The binder covers a mostly helical surface on the PCI domain of eukaryotic translation initiation factor 3 subunit M from Cryptococcus neoformans var. neoformans serotype D. Two helices and the short loop between them present a mix of hydrophobic and charged side chains, and beside them another helix runs out into a loop. The binder is an antibody Fv. All structures and outcomes here come from computation, and none has been measured in an experiment.

Target: GLYQSTGNLAKALELLTLALKESVEPTVVERAVLLALAVPNKFELDDVLAVQGVKEQLGKVQGVVELFEGDEVEAIEKGKKWTAENVSLIEGAGIPGFTSETVLRKLRLIALVALCTKSETRQLEYAPIAKALAIEESEVETWVIDAVRSKLIVARISQPQSLIRIHSISS

Starting design: VH: QVQLQQPGTDLVKPGASVKLSCKASGYTGKFFLMHWVKQRPGQGLEWIGNIISGVDFTNQNEKFKNKATLTVDKSSSTAYMHLSSLTSEDSAVYYCAIRDKPAEYWGQGTTLTVSS VL: DIVMTQSQKFMSTSVGDRVSVTCKASQNVLNYVAWYQQKPGQSPKALIYSASNRYSGVPDRFTGSGSGTDFTLTISDVQSEDLTEYFCEQRYDAPQTFGGGTKLEIK

Predicted structure:
Amino acid sequence: GLYQSTGNLAKALELLTLALKESVEPTVVERAVLLALAVPNKFELDDVLAVQGVKEQLGKVQGVVELFEGDEVEAIEKGKKWTAENVSLIEGAGIPGFTSETVLRKLRLIALVALCTKSETRQLEYAPIAKALAIEESEVETWVIDAVRSKLIVARISQPQSLIRIHSISS
Amino acid sequence: QVQLQQPGTDLVKPGASVKLSCKASGYTGKFFLMHWVKQRPGQGLEWIGNIISGVDFTNQNEKFKNKATLTVDKSSSTAYMHLSSLTSEDSAVYYCAIRDKPAEYWGQGTTLTVSS
Amino acid sequence: DIVMTQSQKFMSTSVGDRVSVTCKASQNVLNYVAWYQQKPGQSPKALIYSASNRYSGVPDRFTGSGSGTDFTLTISDVQSEDLTEYFCEQRYDAPQTFGGGTKLEIK
Repeated sequence: GLYQSTGNLAKALELLTLALKESVEPTVVERAVLLALAVPNKFELDDVLAVQGVKEQLGKVQGVVELFEGDEVEAIEKGKKWTAENVSLIEGAGIPGFTSETVLRKLRLIALVALCTKSETRQLEYAPIAKALAIEESEVETWVIDAVRSKLIVARISQPQSLIRIHSISS
Repeated sequence: QVQLQQPGTDLVKPGASVKLSCKASGYTGKFFLMHWVKQRPGQGLEWIGNIISGVDFTNQNEKFKNKATLTVDKSSSTAYMHLSSLTSEDSAVYYCAIRDKPAEYWGQGTTLTVSS
Repeated sequence: DIVMTQSQKFMSTSVGDRVSVTCKASQNVLNYVAWYQQKPGQSPKALIYSASNRYSGVPDRFTGSGSGTDFTLTISDVQSEDLTEYFCEQRYDAPQTFGGGTKLEIK
């Protein structure tokens, strides 16, 4: 099927997004948003949301869409709540590998990028990162590595100093 | 003008299967979202499911998951609903519809009779 | 499944009157309600989508209102051709579900 790999998910989303122009109603929009959340390297919803009529048909996914458009600081806690309240929607989507953690990972990576963008020194200590992402300091390096692998930032980890040095941020 | 063409009647025996068709003529969009609806005589409307032509999207009422299978032949712009293991409970008018706001198009319905 | 309830199965009215058909959802469906008209022996005709938007070609005398759980179809200046059956439908969640219908009859 269309969901056998990450490339297959992205292709399925591309086709469904094209079809949305002629099929805008809540359950079709819902599937498109959930697919967009499931594509591992996709962090924006704007191509789906830009389709005329889609924003008026968000239905059950209104809450999570707002988190991807809203303030990154509160998004993680609101995301935990939304995913806990919508377990059946997430599991019922039939999208391989798509779980509550798929959504929370994206929210955390977006929060990390936002912190990096706001850093005037191009350095971030582990403690502020851990607080912003609602994680333990021991987990910070794993999240920074994921952000680098996802091409969201270019950064170096300075373990002795418990900080990262930011080289570039993907726009 | 968009028209959804359905056969008017079909008569089948219990236990058999039937494939109901709905041809979309005059529709100019690249994709269409086809809905299927059941109406038993003197009763209300019951949603069976929907399917988008040309993409992997089907959404279906759980009540009908072992009864109805929805498909589309995009080259002929024809949607199909396959009904299996027919009983008298399946005797009904079956409608297809395309929703394309601010318009909505309905077929005239196929009256399916399953003889007991 | 979301239950759509039309508590009045029959309503009596006269040509020229204003009549309101009501529909109640068993849970919040936002504004994702449509209204249909169905004449005997015919397919349904869609009147209203998203609670209050008329479909193309639907006369101005048909208006929809409501949100959440309570929805109303109002027909002003009832015409003889309006004396038929009306259904609501929620499009919020699958399975999409219809109300049981309200038949408008001559008084």

Residues are numbered sequentially along each chain, not by an antibody scheme. At the start, the heavy chain lies over the target between L15 and R31, while the light chain reaches target E25, P26 and E56 to K60. Each variant is built on, and compared with, the incumbent, the best design so far.

What happens when heavy-chain F31Y, L33F and D100A are made together?

Result: Predicted binding is stronger, and the variant becomes the incumbent. In CDR-H1, Y31 keeps the contacts with target L18 and A19 and the backbone hydrogen bond to E22, and now also rests against E22. The larger F33 adds target A19 to the S23, E25 and V28 that leucine covers. In CDR-H3, D100A removes a negative charge near target E22.

Heavy-chain R99 trades its salt bridge with target E25 for a backbone hydrogen bond to S23, and light-chain Q96 loses its bond to E25. Fuller packing and less repulsion may outweigh these losses, but no single mutation can be credited.

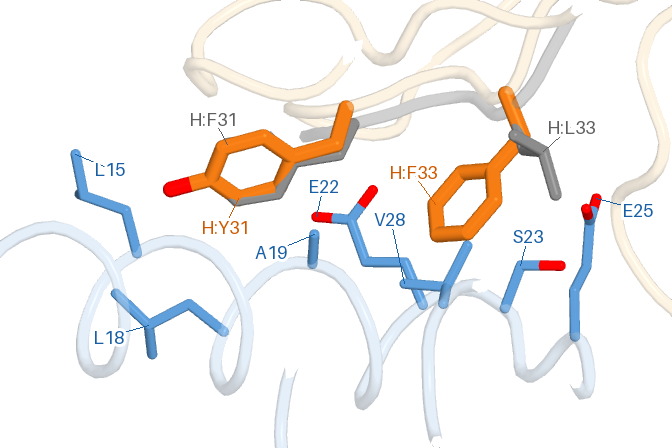
Heavy-chain F31Y and L33F near target L18, A19, E22 and V28, with old side chains gray, new ones orange and target residues blue. Each close-up shows one of several predicted models, with close polar atoms joined by dashes; some don't hold up in repeat predictions, and the text doesn't count them.

How do heavy-chain Y31F, F57Y and A100D fare?

Result: The variant scores far below the incumbent and cannot be placed reliably on the target. It removes the hydroxyl at position 31, restores the acid near target S23, and adds a hydroxyl to the CDR-H2 ring lying on target L16, V28 and R31. These effects cannot be separated here.

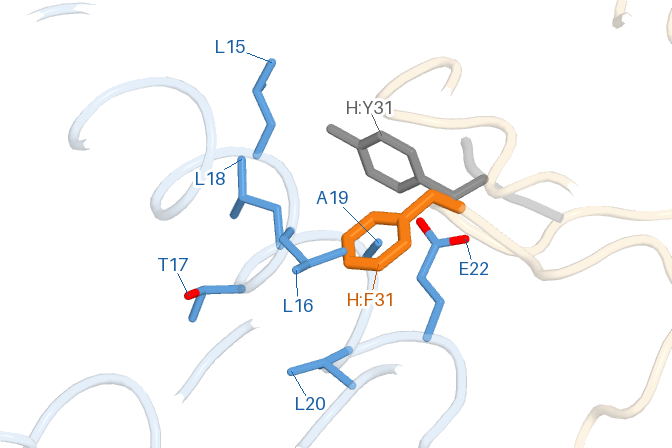
Heavy-chain Y31F, laid onto the earlier design's pose, near target L18, A19 and E22.

What does heavy-chain I52T do in CDR-H2?

Result: It is predicted to be severely damaging, leaving the binding mode uncertain. Isoleucine sits against target V28, and the smaller, polar threonine probably fills that hydrophobic spot poorly.

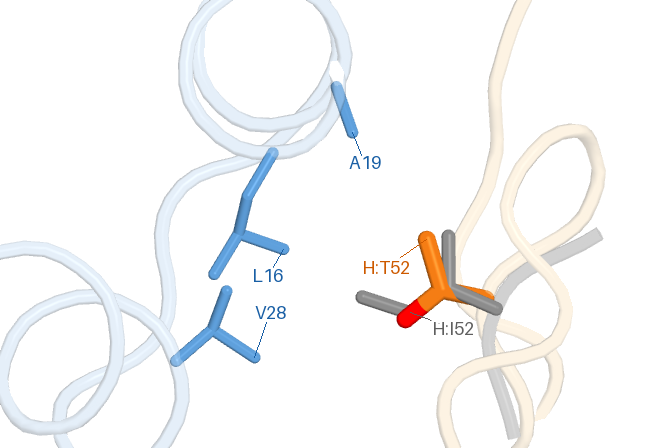
Heavy-chain I52T near target L16, A19 and V28.

And heavy-chain T58I, in the same loop?

Result: The mutation is predicted to be tolerated, with about no change, and is not kept. Threonine has no lasting target contact, and isoleucine only grazes target R31.

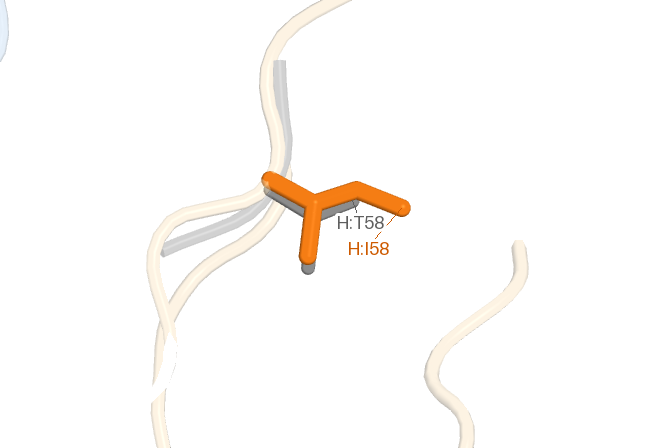
Heavy-chain T58I, with no target residue close enough to draw.

What follows from heavy-chain Y27G and Y31H with light-chain A94V?

Result: Predicted binding is much weaker, and no dependable complex emerges. Histidine offers target L18 and A19 a smaller, more polar ring. Heavy-chain Y27 and light-chain A94 only brush the target, although glycine could loosen CDR-H1. Any of the three may contribute.

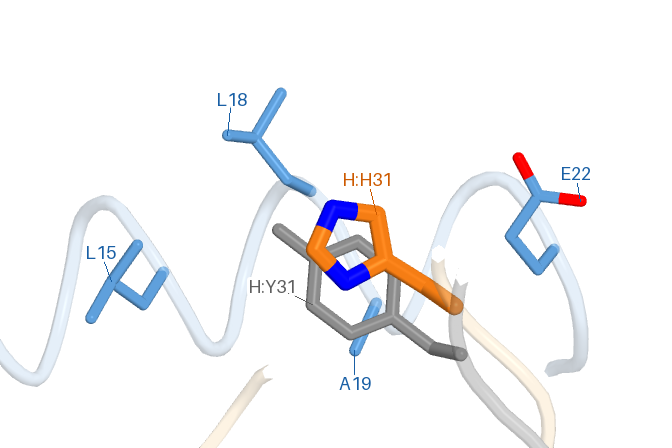
Heavy-chain Y31H near target L15, L18, A19 and E22.

How does the design respond to heavy-chain Y27K, K30Q and R99K?

Result: It scores far below the incumbent, with no trustworthy placement. Heavy-chain Y27 skims target E22, K30 bonds to E22 through its backbone, and R99 engages target S23 and E25. The mutations may disturb the loop shapes behind these contacts.

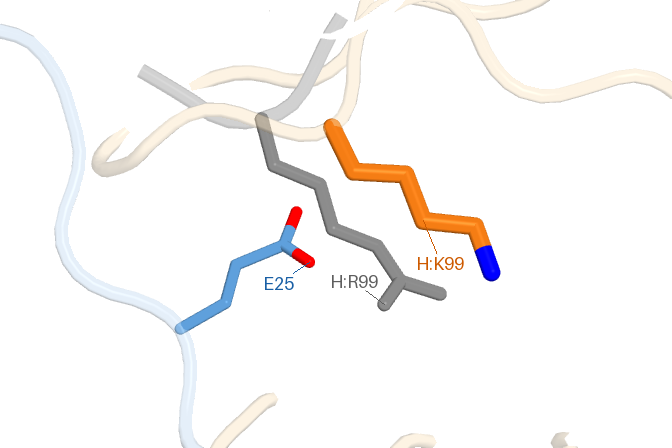
Heavy-chain R99K beside target E25.

What is the effect of heavy-chain Y31N alone?

Result: This is predicted to be highly damaging, and the Fv finds no settled position. Asparagine could still make the backbone bond to target E22, so the likelier cause is loss of the ring covering target L18 and A19.

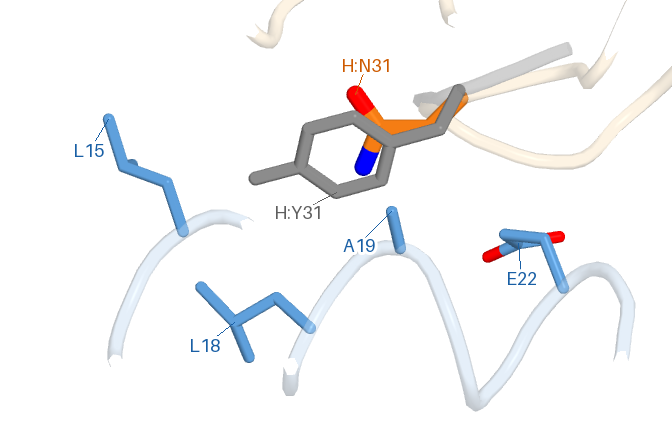
Heavy-chain Y31N near target L15, L18, A19 and E22.

Where does light-chain R91I, in CDR-L3, leave the design?

Result: It scores below the incumbent. Isoleucine presses on target P26, which arginine hardly reaches, and heavy-chain D56 gains contacts with target L2. The contacts do not explain the decline.

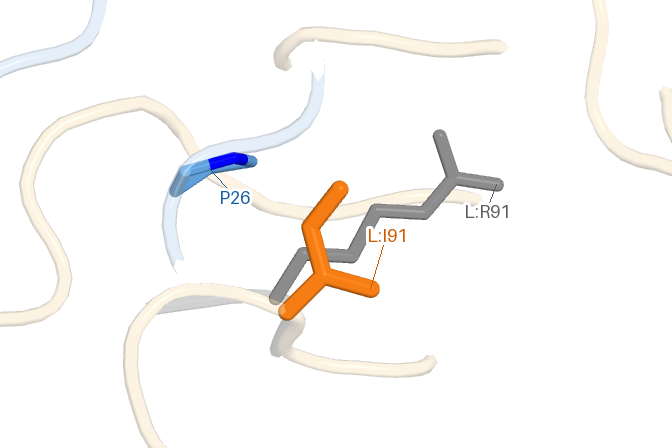
Light-chain R91I beside target P26.

What comes of heavy-chain F57L?

Result: Predicted binding is far weaker, with no reliable pose. Phenylalanine spans target L16, V28 and R31. Leucine is also hydrophobic, but presumably lacks the reach and flat face needed here.

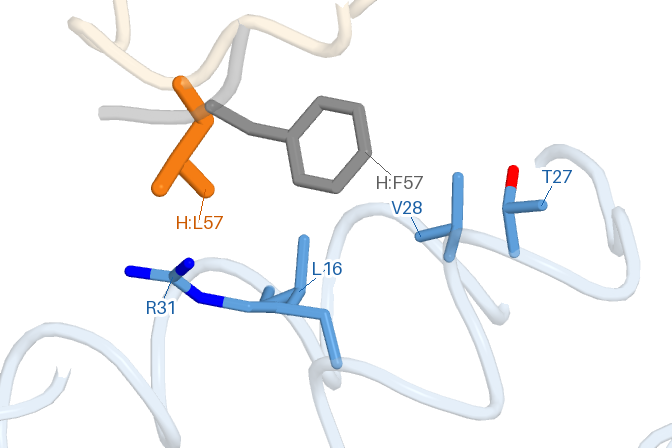
Heavy-chain F57L, laid onto the earlier design's pose, near target L16, T27, V28 and R31.

What comes of heavy-chain F57Y?

Result: The mutation is predicted to be advantageous and is carried forward. Tyrosine keeps the ring against target L16, V28 and R31. Its hydroxyl may suit the polar groups nearby, though the unchanged contacts do not establish why it helps. The earlier setback involving F57Y therefore probably reflects the accompanying Y31F, A100D or both.

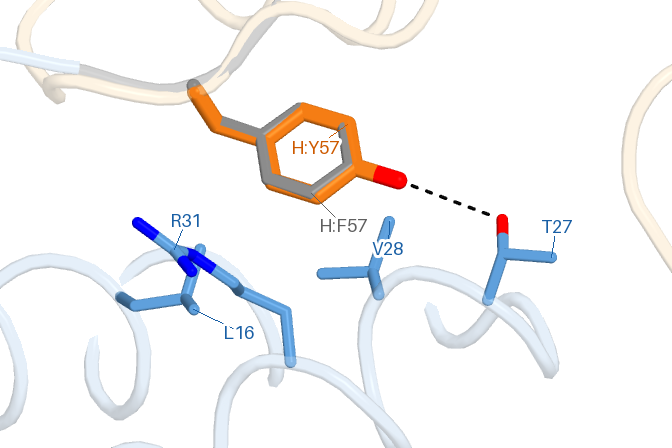
Heavy-chain F57Y near target L16, T27, V28 and R31.

With tyrosine next door, how does heavy-chain T58I behave?

Result: The variant scores about level with the incumbent, which stays. Neither side chain holds a target contact, and a new contact between heavy-chain D56 and target G1 brings no evident benefit.

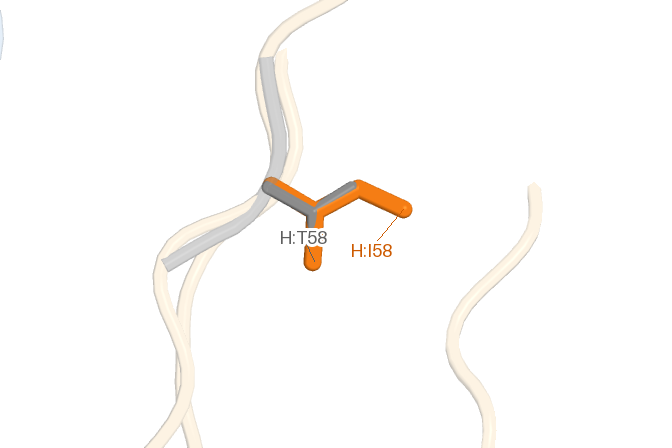
Heavy-chain T58I, with no target residue near enough to show.

What do heavy-chain Y31I, R99K and A100N do together?

Result: They are predicted to be very damaging, and the complex is left ill defined. Isoleucine removes the ring facing target L18 and A19, while the other mutations alter CDR-H3 near target S23. This agrees with Y31N but does not isolate position 31.

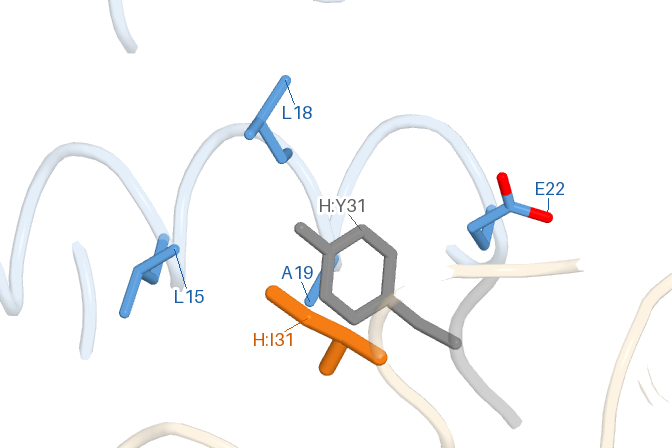
Heavy-chain Y31I near target L15, L18, A19 and E22.

How do heavy-chain F32M and K101R perform with light-chain A94L?

Result: The variant scores above the incumbent and replaces it. Where lysine only skims the target loop, heavy-chain R101 hydrogen-bonds to target S23 through its own backbone, and also to the V24 backbone and Q57. Arginine's several donors plausibly let it bridge these segments. Light-chain L94 settles against target T27, while heavy-chain position 32 stays off the interface.

Light-chain L30 also gains target G59, and light-chain Y32 loses its bond to the target E56 backbone. The gain belongs to the three mutations as a set.

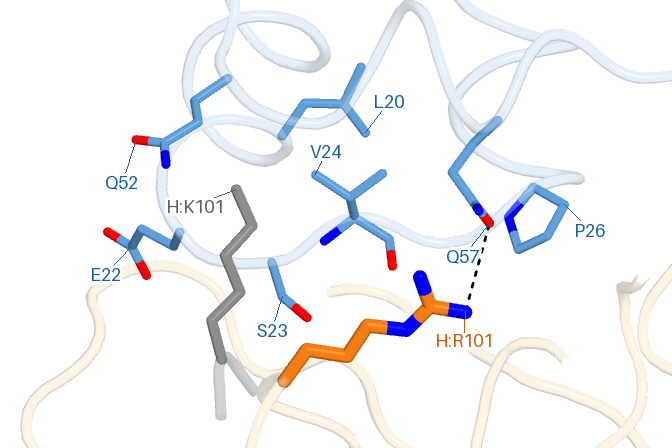
Heavy-chain K101R near target S23, V24, P26 and Q57.

What about heavy-chain F33I and R101S with light-chain L30E?

Result: Predicted binding is weaker. Heavy-chain I33 retains target E25 but gives up A19, S23 and V28, and the short S101 loses arginine's hydrogen bonds. Heavy-chain V55 and Y57 slip off target L16 and V28, respectively. Light-chain E30 still meets target G59, so the heavy-chain losses seem the likelier cause.

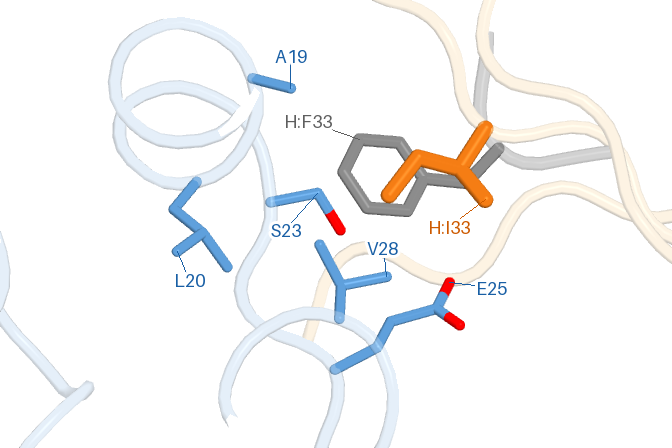
Heavy-chain F33I near target A19, S23, E25 and V28.

What happens with heavy-chain R101H plus light-chain Y92E and Q96Y?

Result: This combination scores far below the incumbent. Histidine keeps only the backbone bond to target S23, light-chain E92 loses tyrosine's packing against target K60, and heavy-chain R99 leaves target E25. Light-chain Y96 gains hydrogen bonds to target E25 and T27, apparently too little to compensate.

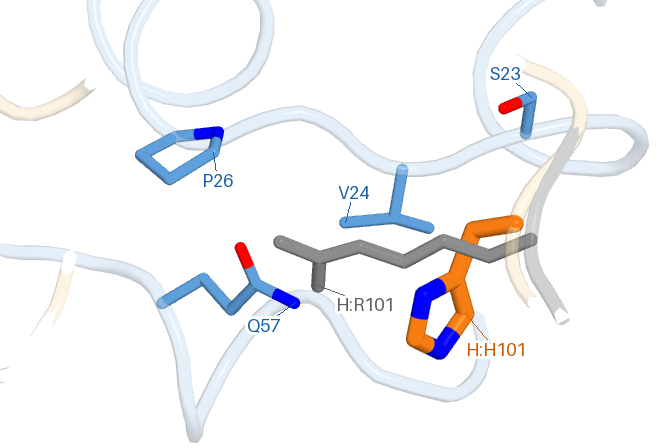
Heavy-chain R101H near target S23, V24, P26 and Q57.

How does CDR-L3 take light-chain D93T, L94I and Q96L?

Result: Predicted binding is much weaker. Light-chain T93 touches target P26 but forfeits the salt bridge with K60. Light-chain I94 meets target E25 as well as T27, and position 96 remains marginal. Heavy-chain R99, heavy-chain R101 and light-chain L30 also lose contacts. The missing charge pair is a plausible cause, though not an isolated one.

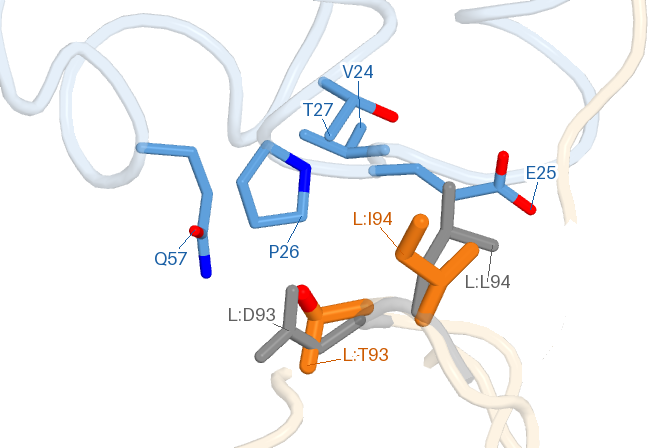
Light-chain D93T and L94I, with the old binder laid onto the new pose, near target E25, P26 and T27.

The best design carries heavy-chain F31Y, F32M, L33F, F57Y, D100A and K101R with light-chain A94L. Its predicted binding is far stronger than the starting design's, and its interface is modelled with confidence.

Final design: VH: QVQLQQPGTDLVKPGASVKLSCKASGYTGKYMFMHWVKQRPGQGLEWIGNIISGVDYTNQNEKFKNKATLTVDKSSSTAYMHLSSLTSEDSAVYYCAIRARPAEYWGQGTTLTVSS VL: DIVMTQSQKFMSTSVGDRVSVTCKASQNVLNYVAWYQQKPGQSPKALIYSASNRYSGVPDRFTGSGSGTDFTLTISDVQSEDLTEYFCEQRYDLPQTFGGGTKLEIK

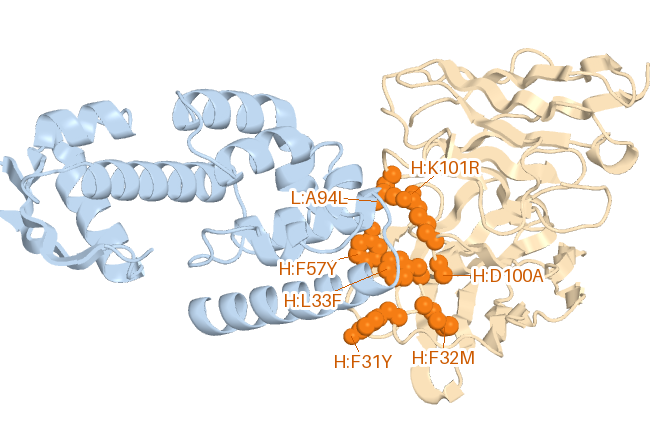
The final complex, with the target pale blue, the binder pale orange and side chains that differ from the start as orange spheres.

Against this target, the predictions favor aromatic heavy-chain residues over the helices: tyrosine at 31 on target L18 and A19, phenylalanine at 33 across A19 and V28, and tyrosine at 57 on L16, V28 and R31, where it also hydrogen-bonds to T27 in the final model. Target V28 prefers hydrophobic isoleucine to threonine at heavy-chain 52. Single mutations support positions 31, 52 and 57, while the case for 33 rests on combinations.

Combined mutations likewise favor arginines at heavy-chain 99 and 101 along target S23 to E25, with small, neutral alanine between them. On the light chain they favor aromatic Y92 and acidic D93 against target K60, and leucine at 94 against target T27. Light-chain R91 is better kept than changed to isoleucine, and isoleucine at heavy-chain 58 offers nothing. The predictions argue against shrinking the rings, shortening the arginines or giving up the salt bridge, and against assuming that an added contact means stronger binding.